# Reading an antibody interface on ThiS

The surface this antibody Fv covers on ThiS, a sulfur carrier protein from Verrucomicrobiae, centers on a largely hydrophobic patch of strands and loops that includes a glutamate. It extends to a helical turn bearing an arginine and to the C-terminal tail, which ends in two glycines.

Target sequence: MQVTVNGTPTQFSGTSSTVAALLDFLGLAGKPVVVELNQRALFPRELASTPLAEGDVLELVQITAGG

Starting Fv: VH: EVQLVQSGAEVKKPGSSVKVSCKASGGIFVYYEFSWVRQAPGQGLEWMGGIIPILEIINYAQKFQGRVTITADESTSTAYMELSSLRSEDTAVYYCAREHIKGPESYDYETSWGQGTLVTVSS VL: NFMLTQPHSVSESPGKTVTISCTRSSGSIGSNYVYWYQQRPGSAPTTVIYRNNNRASGVPDRFSGSIDSSSNSASLTISGLKTEDEADYYCQSYDNNRFIMVFGGGTKLTVL

The two are predicted to dock like this:
């Protein structure tokens, strides 16, 4: 499946089509990342239960010390 | 324009608890980082802890670990700090402070301060 | 954890320039953003400088912030001193993560 991550088309394949699985695929699992899926902010507790669809648009911002 | 409005002054007895509220207006609440900072009379600023609601991250200063609880309520755009087992040395002005962790404007990253809440602990 | 050390007090005459230092005890001052707050007697702090060198809204351009890697310090510089600049000034940074604030001890600025 293809999604857009921070404006870049991203080909994602895995056994799970969830936002959590995408973050793991990108090497961001467990990191302090603000996630927006189609302009909707997601809490960490929602990531494993939120499905991805073809053409979904994600904005990911990893938060670092002091911004 | 972002404003932080805190609950009113409180007089408390030793051994009791106090819960201070900090209502935010403007911006997107879940993108705030809220910090609680106190100032005893004649003293400097002392960080107590903070919360980032969208990341579900809460940190406490070691000095206050076990006595402080920090929460946020997205539905009311309000952050809370509760300090238990109060002592006379907890007499201070308690401030909330806020910074965006993600925002569209550069000045969103400047810290905003609440007006302060005086908590007096006396017998 | 690290400490931020400020001079206890500084004084200078109106129209002159003062610099308030903020020295980090361990780790690099450049690792995390530095903020500067002004506090007048009886008032809440207000932000003067955010993220090292950005003036907060409404702050005059005679206020500036800087970072000096060689002395491992940040500085707040106030030129053209006015009597209304008399206040306490605090530097603040973060410890390794954006979640832990560290405050300097504060500097009392007197304008004589």
């Amino acid at each position: 499946m293809q999604v857009t991550v921070n404006g870049t088309p991203t080909q994602f394949s895995g056994t799970s089509s969830t936002v959590a699985a995408l973050l793991d695929f990108l090497g961001l699992a467990g990191k302090p990342v603000v996630v927006e899926l189609n302009q909707r902010a997601l809490f960490p507790r929602e990531l494993a239960s939120t499905p991805l669809a073809e053409g979904d648009v994600l904005e990911l911002v990893q938060i670092t010390a002091g911004g | 324009e972002v404003q932080l409005v805190q609950s009113g002054a409180e007089v408390k007895k030793p051994g009791s608890s106090v819960k201070v509220s900090c209502k935010a207006s403007g911006g997107i609440f879940v993108y705030y980082e809220f910090s609680w900072v106190r100032q005893a009379p004649g003293q400097g600023l002392e960080w107590m802890g903070g919360i980032i609601p969208i990341l579900e991250i809460i940190n406490y200063a070691q000095k206050f670990q076990g006595r402080v609880t920090i929460t946020a309520d997205e539905s009311t755009s309000t952050a809370y700090m509760e300090l238990s087992s109060l002592r006379s040395e907890d007499t201070a002005v308690y401030y909330c402070a806020r910074e965006h962790i993600k925002g569209p404007e550069s000045y969103d990253y400047e810290t905003s301060w609440g007006q302060g809440t005086l908590v007096t602990v006396s017998s | 954890n690290f400490m931020l050390t400020q001079p206890h007090s500084v004084s200078e005459s109106p129209g002159k320039t003062v610099t308030i230092s903020c020295t980090r005890s361990s780790g690099s001052i450049g690792s995390n953003y530095v903020y500067w707050y002004q506090q007048r007697p009886g008032s809440a702090p207000t932000t003067v400088i955010y993220r090292n060198n950005n003036r907060a809204s409404g702050v005059p351009d005679r206020f500036s912030g800087s970072i000096d890697s060689s002395s491992n310090s940040a500085s707040l510089t106030i030129s053209g001193l006015k009597t209304e600049d008399e206040a306490d000034y605090y530097c603040q940074s973060y410890d390794n993560n954006r979640f832990i604030m560290v405050f300097g001890g504060g500097t009392k600025l007197t304008v004589l």

Binder residues are marked VH or VL, and unmarked residues belong to ThiS. Numbering runs sequentially along each chain. All the complexes here are computer models, and the outcomes are predictions drawn from them rather than measurements. Each trial is compared with the baseline, the best design so far.

## The strand patch and the tail

Trial 1, VH Y31A/VH L55V/VL N96I, is predicted to be harmful. In the starting design, VH Y31 lies against V34, E36 and A41 and hydrogen-bonds to E36, VH L55 covers P32, V33, V34 and I63, and VL N96 only grazes A65. The smaller VH side chains may leave the patch underfilled, but the variant cannot be placed reliably, so its contacts are unknown.

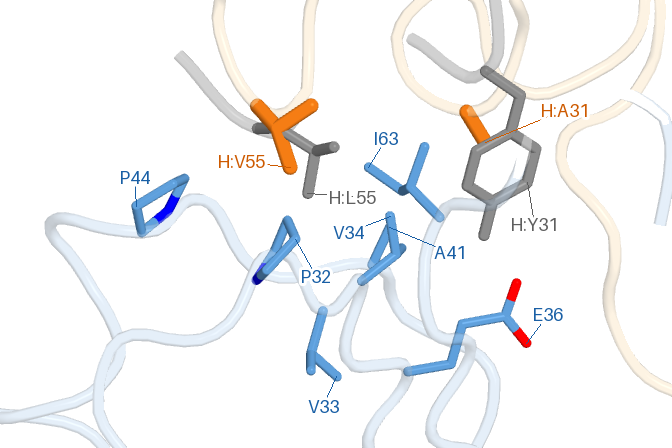
VH L55V and VH Y31A near V34, E36 and I63, with old side chains in gray, new ones in orange and target residues in blue. These views use one predicted model apiece and draw its polar contacts as dashes; some don't hold up in repeat predictions, and the text doesn't count them.

Trial 2 makes VH L55V/VL Y33D/VL R98T, and the prediction is harmful. Besides shortening the leucine, it removes the VL Y33 ring from G66 and G67 and replaces VL R98, which touches P32 and hydrogen-bonds to the I63 backbone. No dependable complex emerges to show which loss matters.

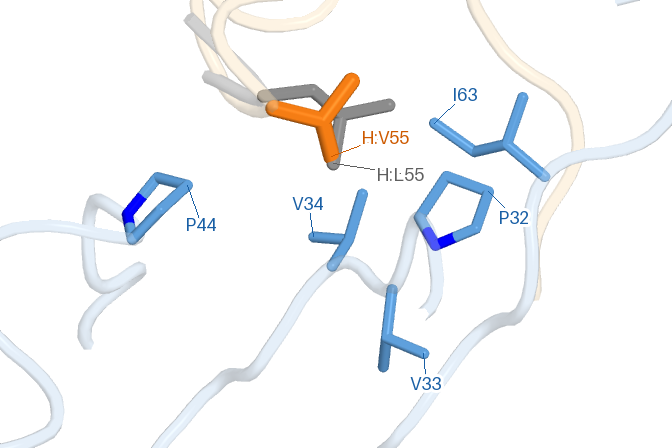
VH L55V beside P32, V33, V34 and I63.

In trial 3, VH F34Y/VL Y94E/VL R98K is predicted to be helpful and becomes the baseline. VL E94 keeps the tyrosine's contact with G66 and adds a hydrogen bond to its backbone. VL K98 gives up the arginine's contacts, and VH position 34 has no steady contact before or after. Glycine offers only backbone to a partner, so the new bond is a plausible source of the gain, though no mutation is isolated.

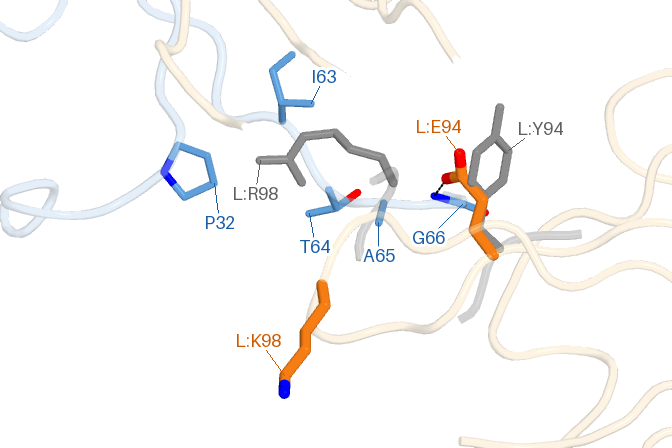
VL Y94E and VL R98K with P32, I63, A65 and G66.

Trial 4 introduces VH Y31A/VH L55G/VL Y33L, which is predicted to be very harmful. In the baseline, VL Y33 rests on both terminal glycines and shares a backbone-to-backbone hydrogen bond with G66. Losing its flat ring along with two large VH side chains probably weakens both tail and patch contacts, and the modeling finds no convincing fit.

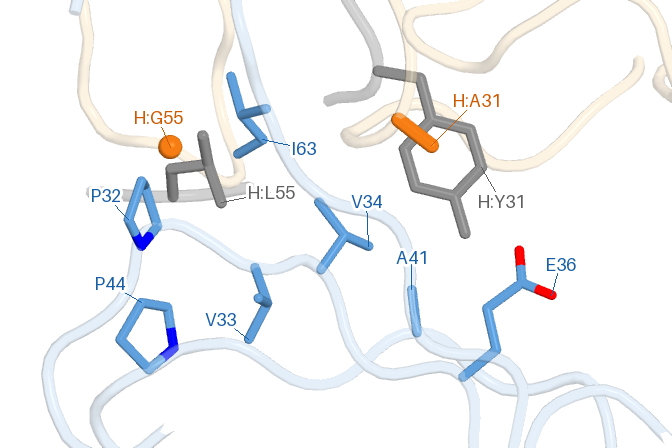
VH L55G and VH Y31A near V33, V34, E36 and I63.

## Around V34, E36 and F43

For trial 5, VH I54V/VL N32S/VL F99R, the predicted effect is harmful. The baseline sets VH I54 against V34 and F43, VL N32 against G66, and VL F99 against I63 and A65. The new arrangement is uncertain, but trimming two side chains and putting a charge beside nonpolar residues could each contribute.

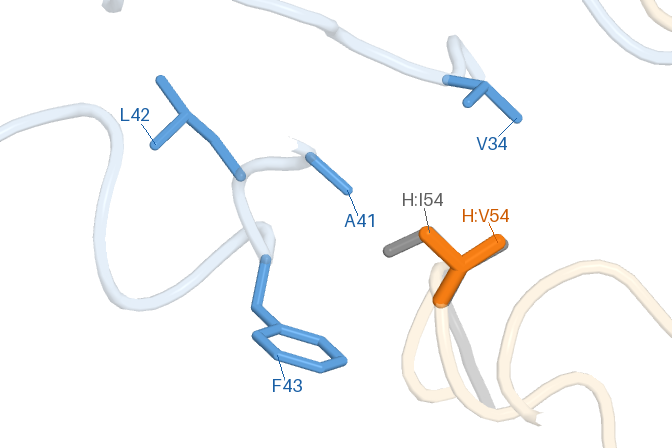
VH I54V next to V34, A41 and F43.

Trial 6 combines VH K102M/VL D95E/VL F99P and is predicted to be harmful. VH K102 touches V34 and forms a salt bridge with E36, which methionine cannot make. Proline removes the VL F99 aromatic ring and restricts the loop backbone, while VL D95 has only a glancing contact with A65 to lose. The variant's contacts remain unresolved.

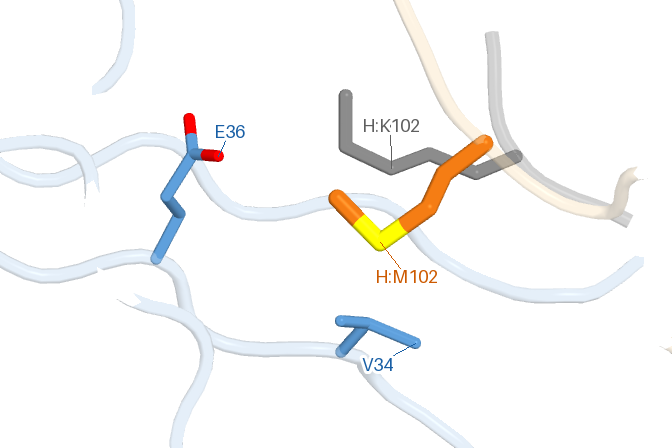
VH K102M with V34 and E36.

The mutations of trial 7, VH Y31N/VL D95V/VL F99M, are predicted to be strongly harmful. Aromatic rings disappear from both the E36 region and the I63 and A65 region, and no clear binding geometry results. Asparagine can form hydrogen bonds, but may be too short to stand in for VH Y31.

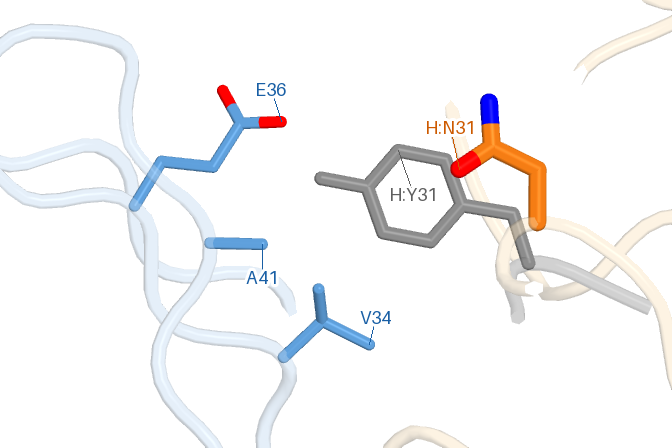
VH Y31N, overlaid on the earlier design's pose, near V34, E36 and A41.

Trial 8 tests VH K102M alone, and it is predicted to be very harmful. The charge that pairs with E36 is gone, which may matter in this particular baseline, although there is no trustworthy structure to confirm it. The contacts do not explain why the single mutation fares worse than the combination in trial 6.

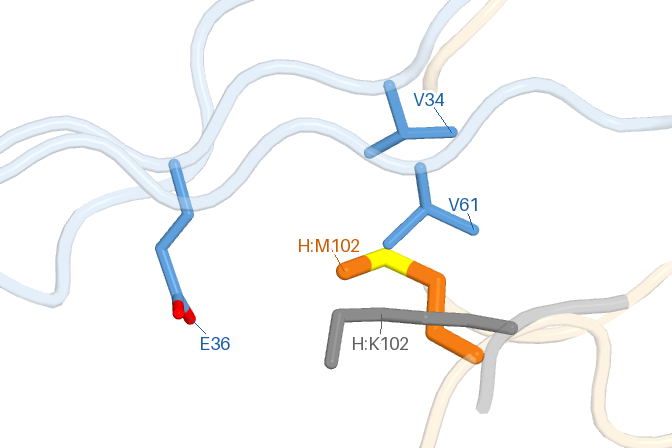
VH K102M beside V34, E36 and V61.

VH I54E, the only mutation in trial 9, is predicted to be severely harmful. Isoleucine offers V34 and F43 a branched hydrocarbon surface. The variant has no settled placement, but glutamate in the same spot would probably have to shed water without gaining a charged partner.

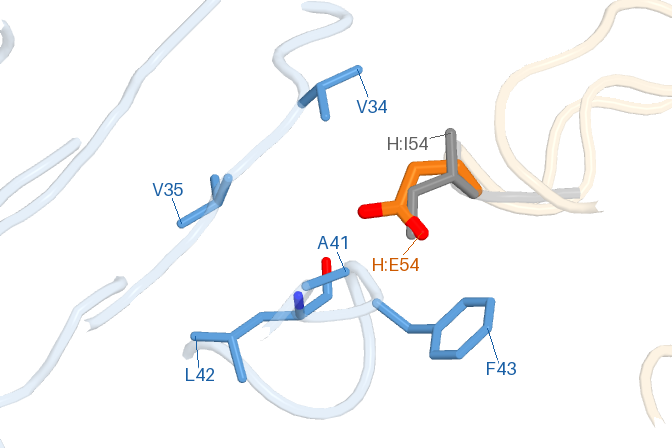
VH I54E, laid onto the earlier design's pose, with V34, A41 and F43.

## The helical turn and the neighboring patch

Trial 10 brings in VH E56W/VL Y33N/VL E94I, with a very harmful predicted result. VH E56 lies along F43, P44 and R45 and makes a salt bridge with R45, while both VL residues hydrogen-bond to G66. Tryptophan lacks the charge and isoleucine lacks a polar side chain, so both regions may suffer, though the new contacts cannot be read with confidence.

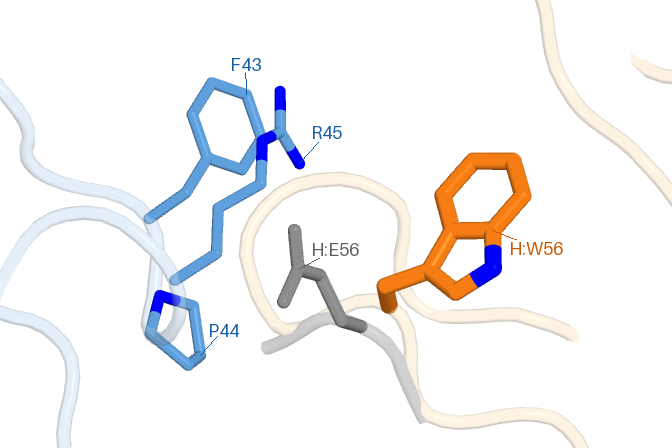
VH E56W, superimposed on the earlier design's pose, beside F43, P44 and R45.

In trial 11, VH I54N/VH G103K/VL N32S is predicted to be highly harmful. A polar residue again replaces the isoleucine on V34 and F43, consistent with a need for hydrophobicity there. However, lysine also adds bulk where VH G103 skims V61, serine shortens a side chain beside G66, and the complex is too uncertain to separate these effects.

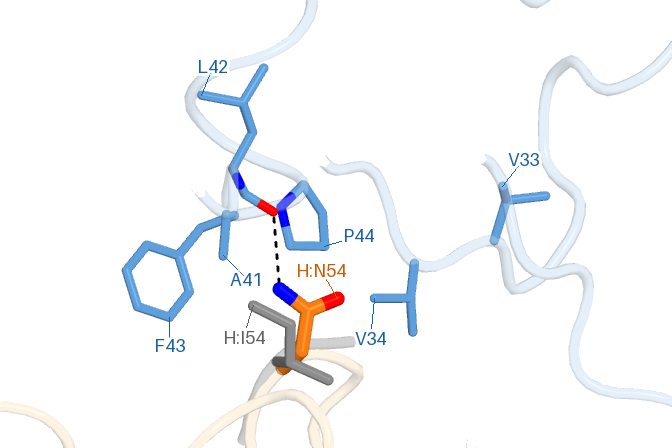
VH I54N near V34, A41, L42 and F43.

Trial 12, VH L55K/VH G103L/VL F99E, is predicted to be very harmful. VH L55 and VL F99 both meet I63 and its nonpolar neighbors, and both become charged, while the glycine near V61 gains a bulky side chain. The cost of burying charge is a likely factor, although no reliable model shows it.

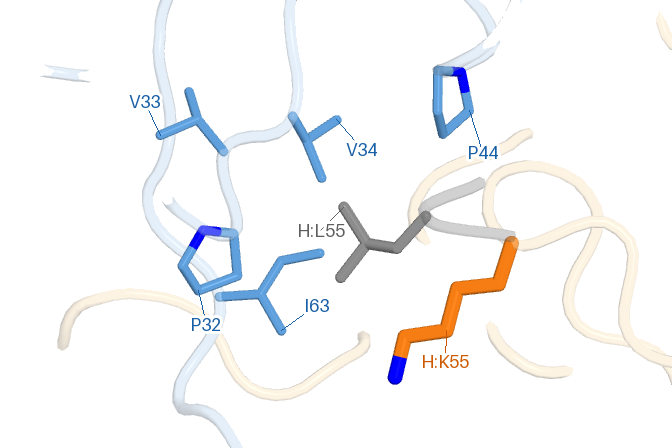
VH L55K with P32, V33, V34 and I63.

With VH Y31F/VL E94D/VL N96R, trial 13 is predicted to be strongly harmful. Phenylalanine keeps the VH Y31 ring but lacks a hydroxyl to offer E36, aspartate shortens the reach toward G66, and arginine enlarges a residue that brushes A65. Precise hydrogen-bond geometry may matter, but the variant's placement is unclear.

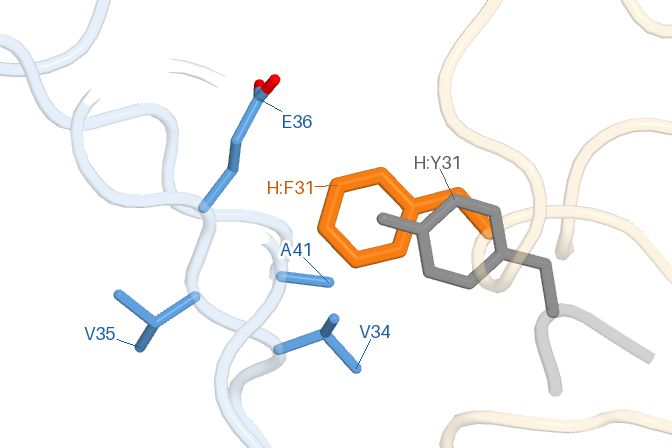
VH Y31F beside V34, E36 and A41.

Trial 14 makes the single mutation VH V30I, which is predicted to be helpful and joins the baseline. Both side chains rest on F43, and isoleucine's extra carbon may cover the ring more fully. The gain comes even though VL E94 loses its packing against G66.

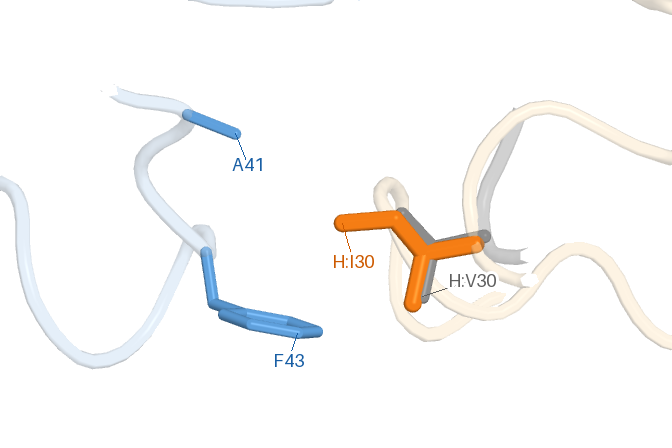
VH V30I next to A41 and F43.

On its own in trial 15, VH E56W is predicted to be very harmful. The baseline glutamate holds R45 through both a salt bridge and a hydrogen bond to its backbone. The tryptophan variant yields no credible pose, suggesting that a bulky neutral ring is a poor substitute for that pairing.

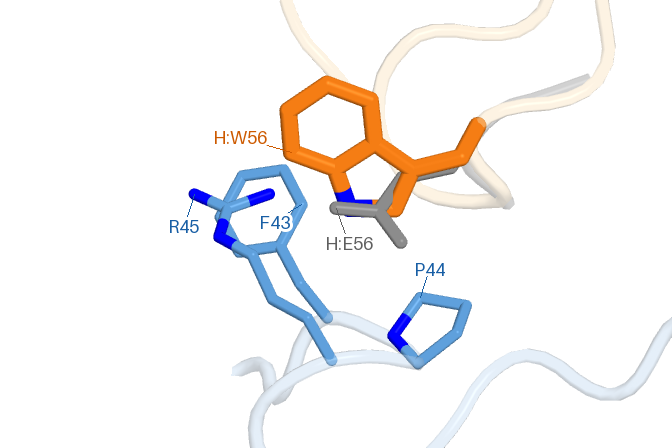
VH E56W, placed on the earlier design's pose, with F43, P44 and R45.

## The V61 side of the patch and R45

Trial 16 applies VH K102M/VH G103E/VL A56P, a set predicted to be helpful and carried into the baseline. VH M102 keeps the lysine's packing on V34 and V61 without the E36 salt bridge. Elsewhere, VH I101 picks up contact with I63, and VL E94 packs against G66 again. Neither VH position 103 nor VL position 56 touches the target steadily, before or after.

The salt bridge is therefore dispensable in this setting, despite trial 8. The two accompanying mutations, or the inherited VH V30I, may position the loops so that methionine suits the valines, but the contacts do not settle the cause.

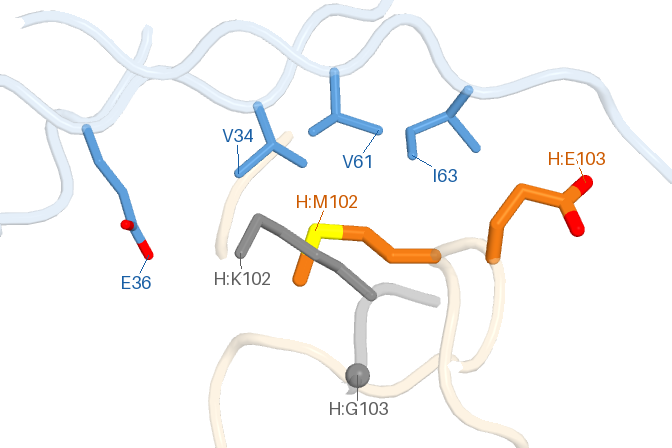
VH K102M and VH G103E with V34, E36, V61 and I63.

In trial 17, VH E56W/VH M102V/VL K98F is predicted to be severely harmful, leaving the baseline unchanged. It removes the partner of R45, shortens the side chain on V34 and V61, and replaces a lysine that scarcely reaches A65. The new contacts are undetermined, though trial 15 suggests that VH E56W could be enough to cause the decline.

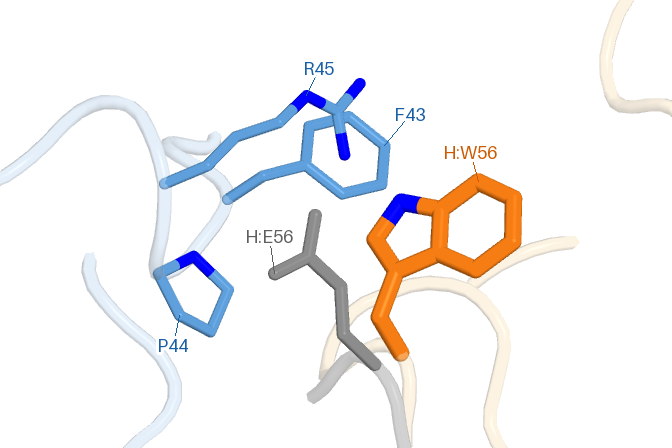
VH E56W, overlaid on the earlier design's pose, near F43, P44 and R45.

## The interface as a whole

The best design comes from trial 16 and carries VH V30I/F34Y/K102M/G103E with VL A56P/Y94E/R98K. It is predicted to be far better than the starting Fv, with moderate confidence in its modeled interface.

Final Fv: VH: EVQLVQSGAEVKKPGSSVKVSCKASGGIFIYYEYSWVRQAPGQGLEWMGGIIPILEIINYAQKFQGRVTITADESTSTAYMELSSLRSEDTAVYYCAREHIMEPESYDYETSWGQGTLVTVSS VL: NFMLTQPHSVSESPGKTVTISCTRSSGSIGSNYVYWYQQRPGSAPTTVIYRNNNRPSGVPDRFSGSIDSSSNSASLTISGLKTEDEADYYCQSEDNNKFIMVFGGGTKLTVL

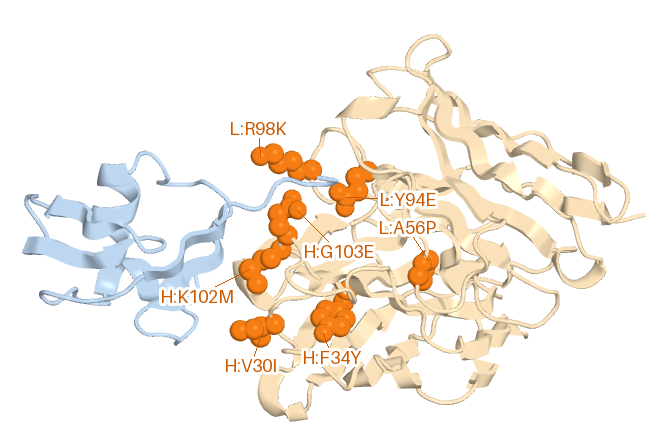
The final complex, with ThiS in pale blue, the Fv in pale orange and side chains that differ from the start as orange spheres.

The predictions favor hydrophobic coverage of the central patch: VH I30 and VH I54 on F43, VH L55 across P32, V33, V34 and I63, VH I101 on I63, and VL F99 on I63 and A65. Around it they favor specific polar partners, with VH Y31 hydrogen-bonding to E36 and VH E56 pairing with R45. At the glycine tail, they favor packing from VL N32 and VL Y33, together with hydrogen bonds to the G66 backbone from VL Y33 and VL E94.

The clearest things to avoid are a negative charge at VH 54 and tryptophan at VH 56. Combined mutations also argue, less directly, against shrinking or charging the other hydrophobic contacts and against replacing VH Y31. Methionine at VH 102 is favored on V34 and V61 only in the context of trial 16, so it is best kept together with the mutations that accompany it there.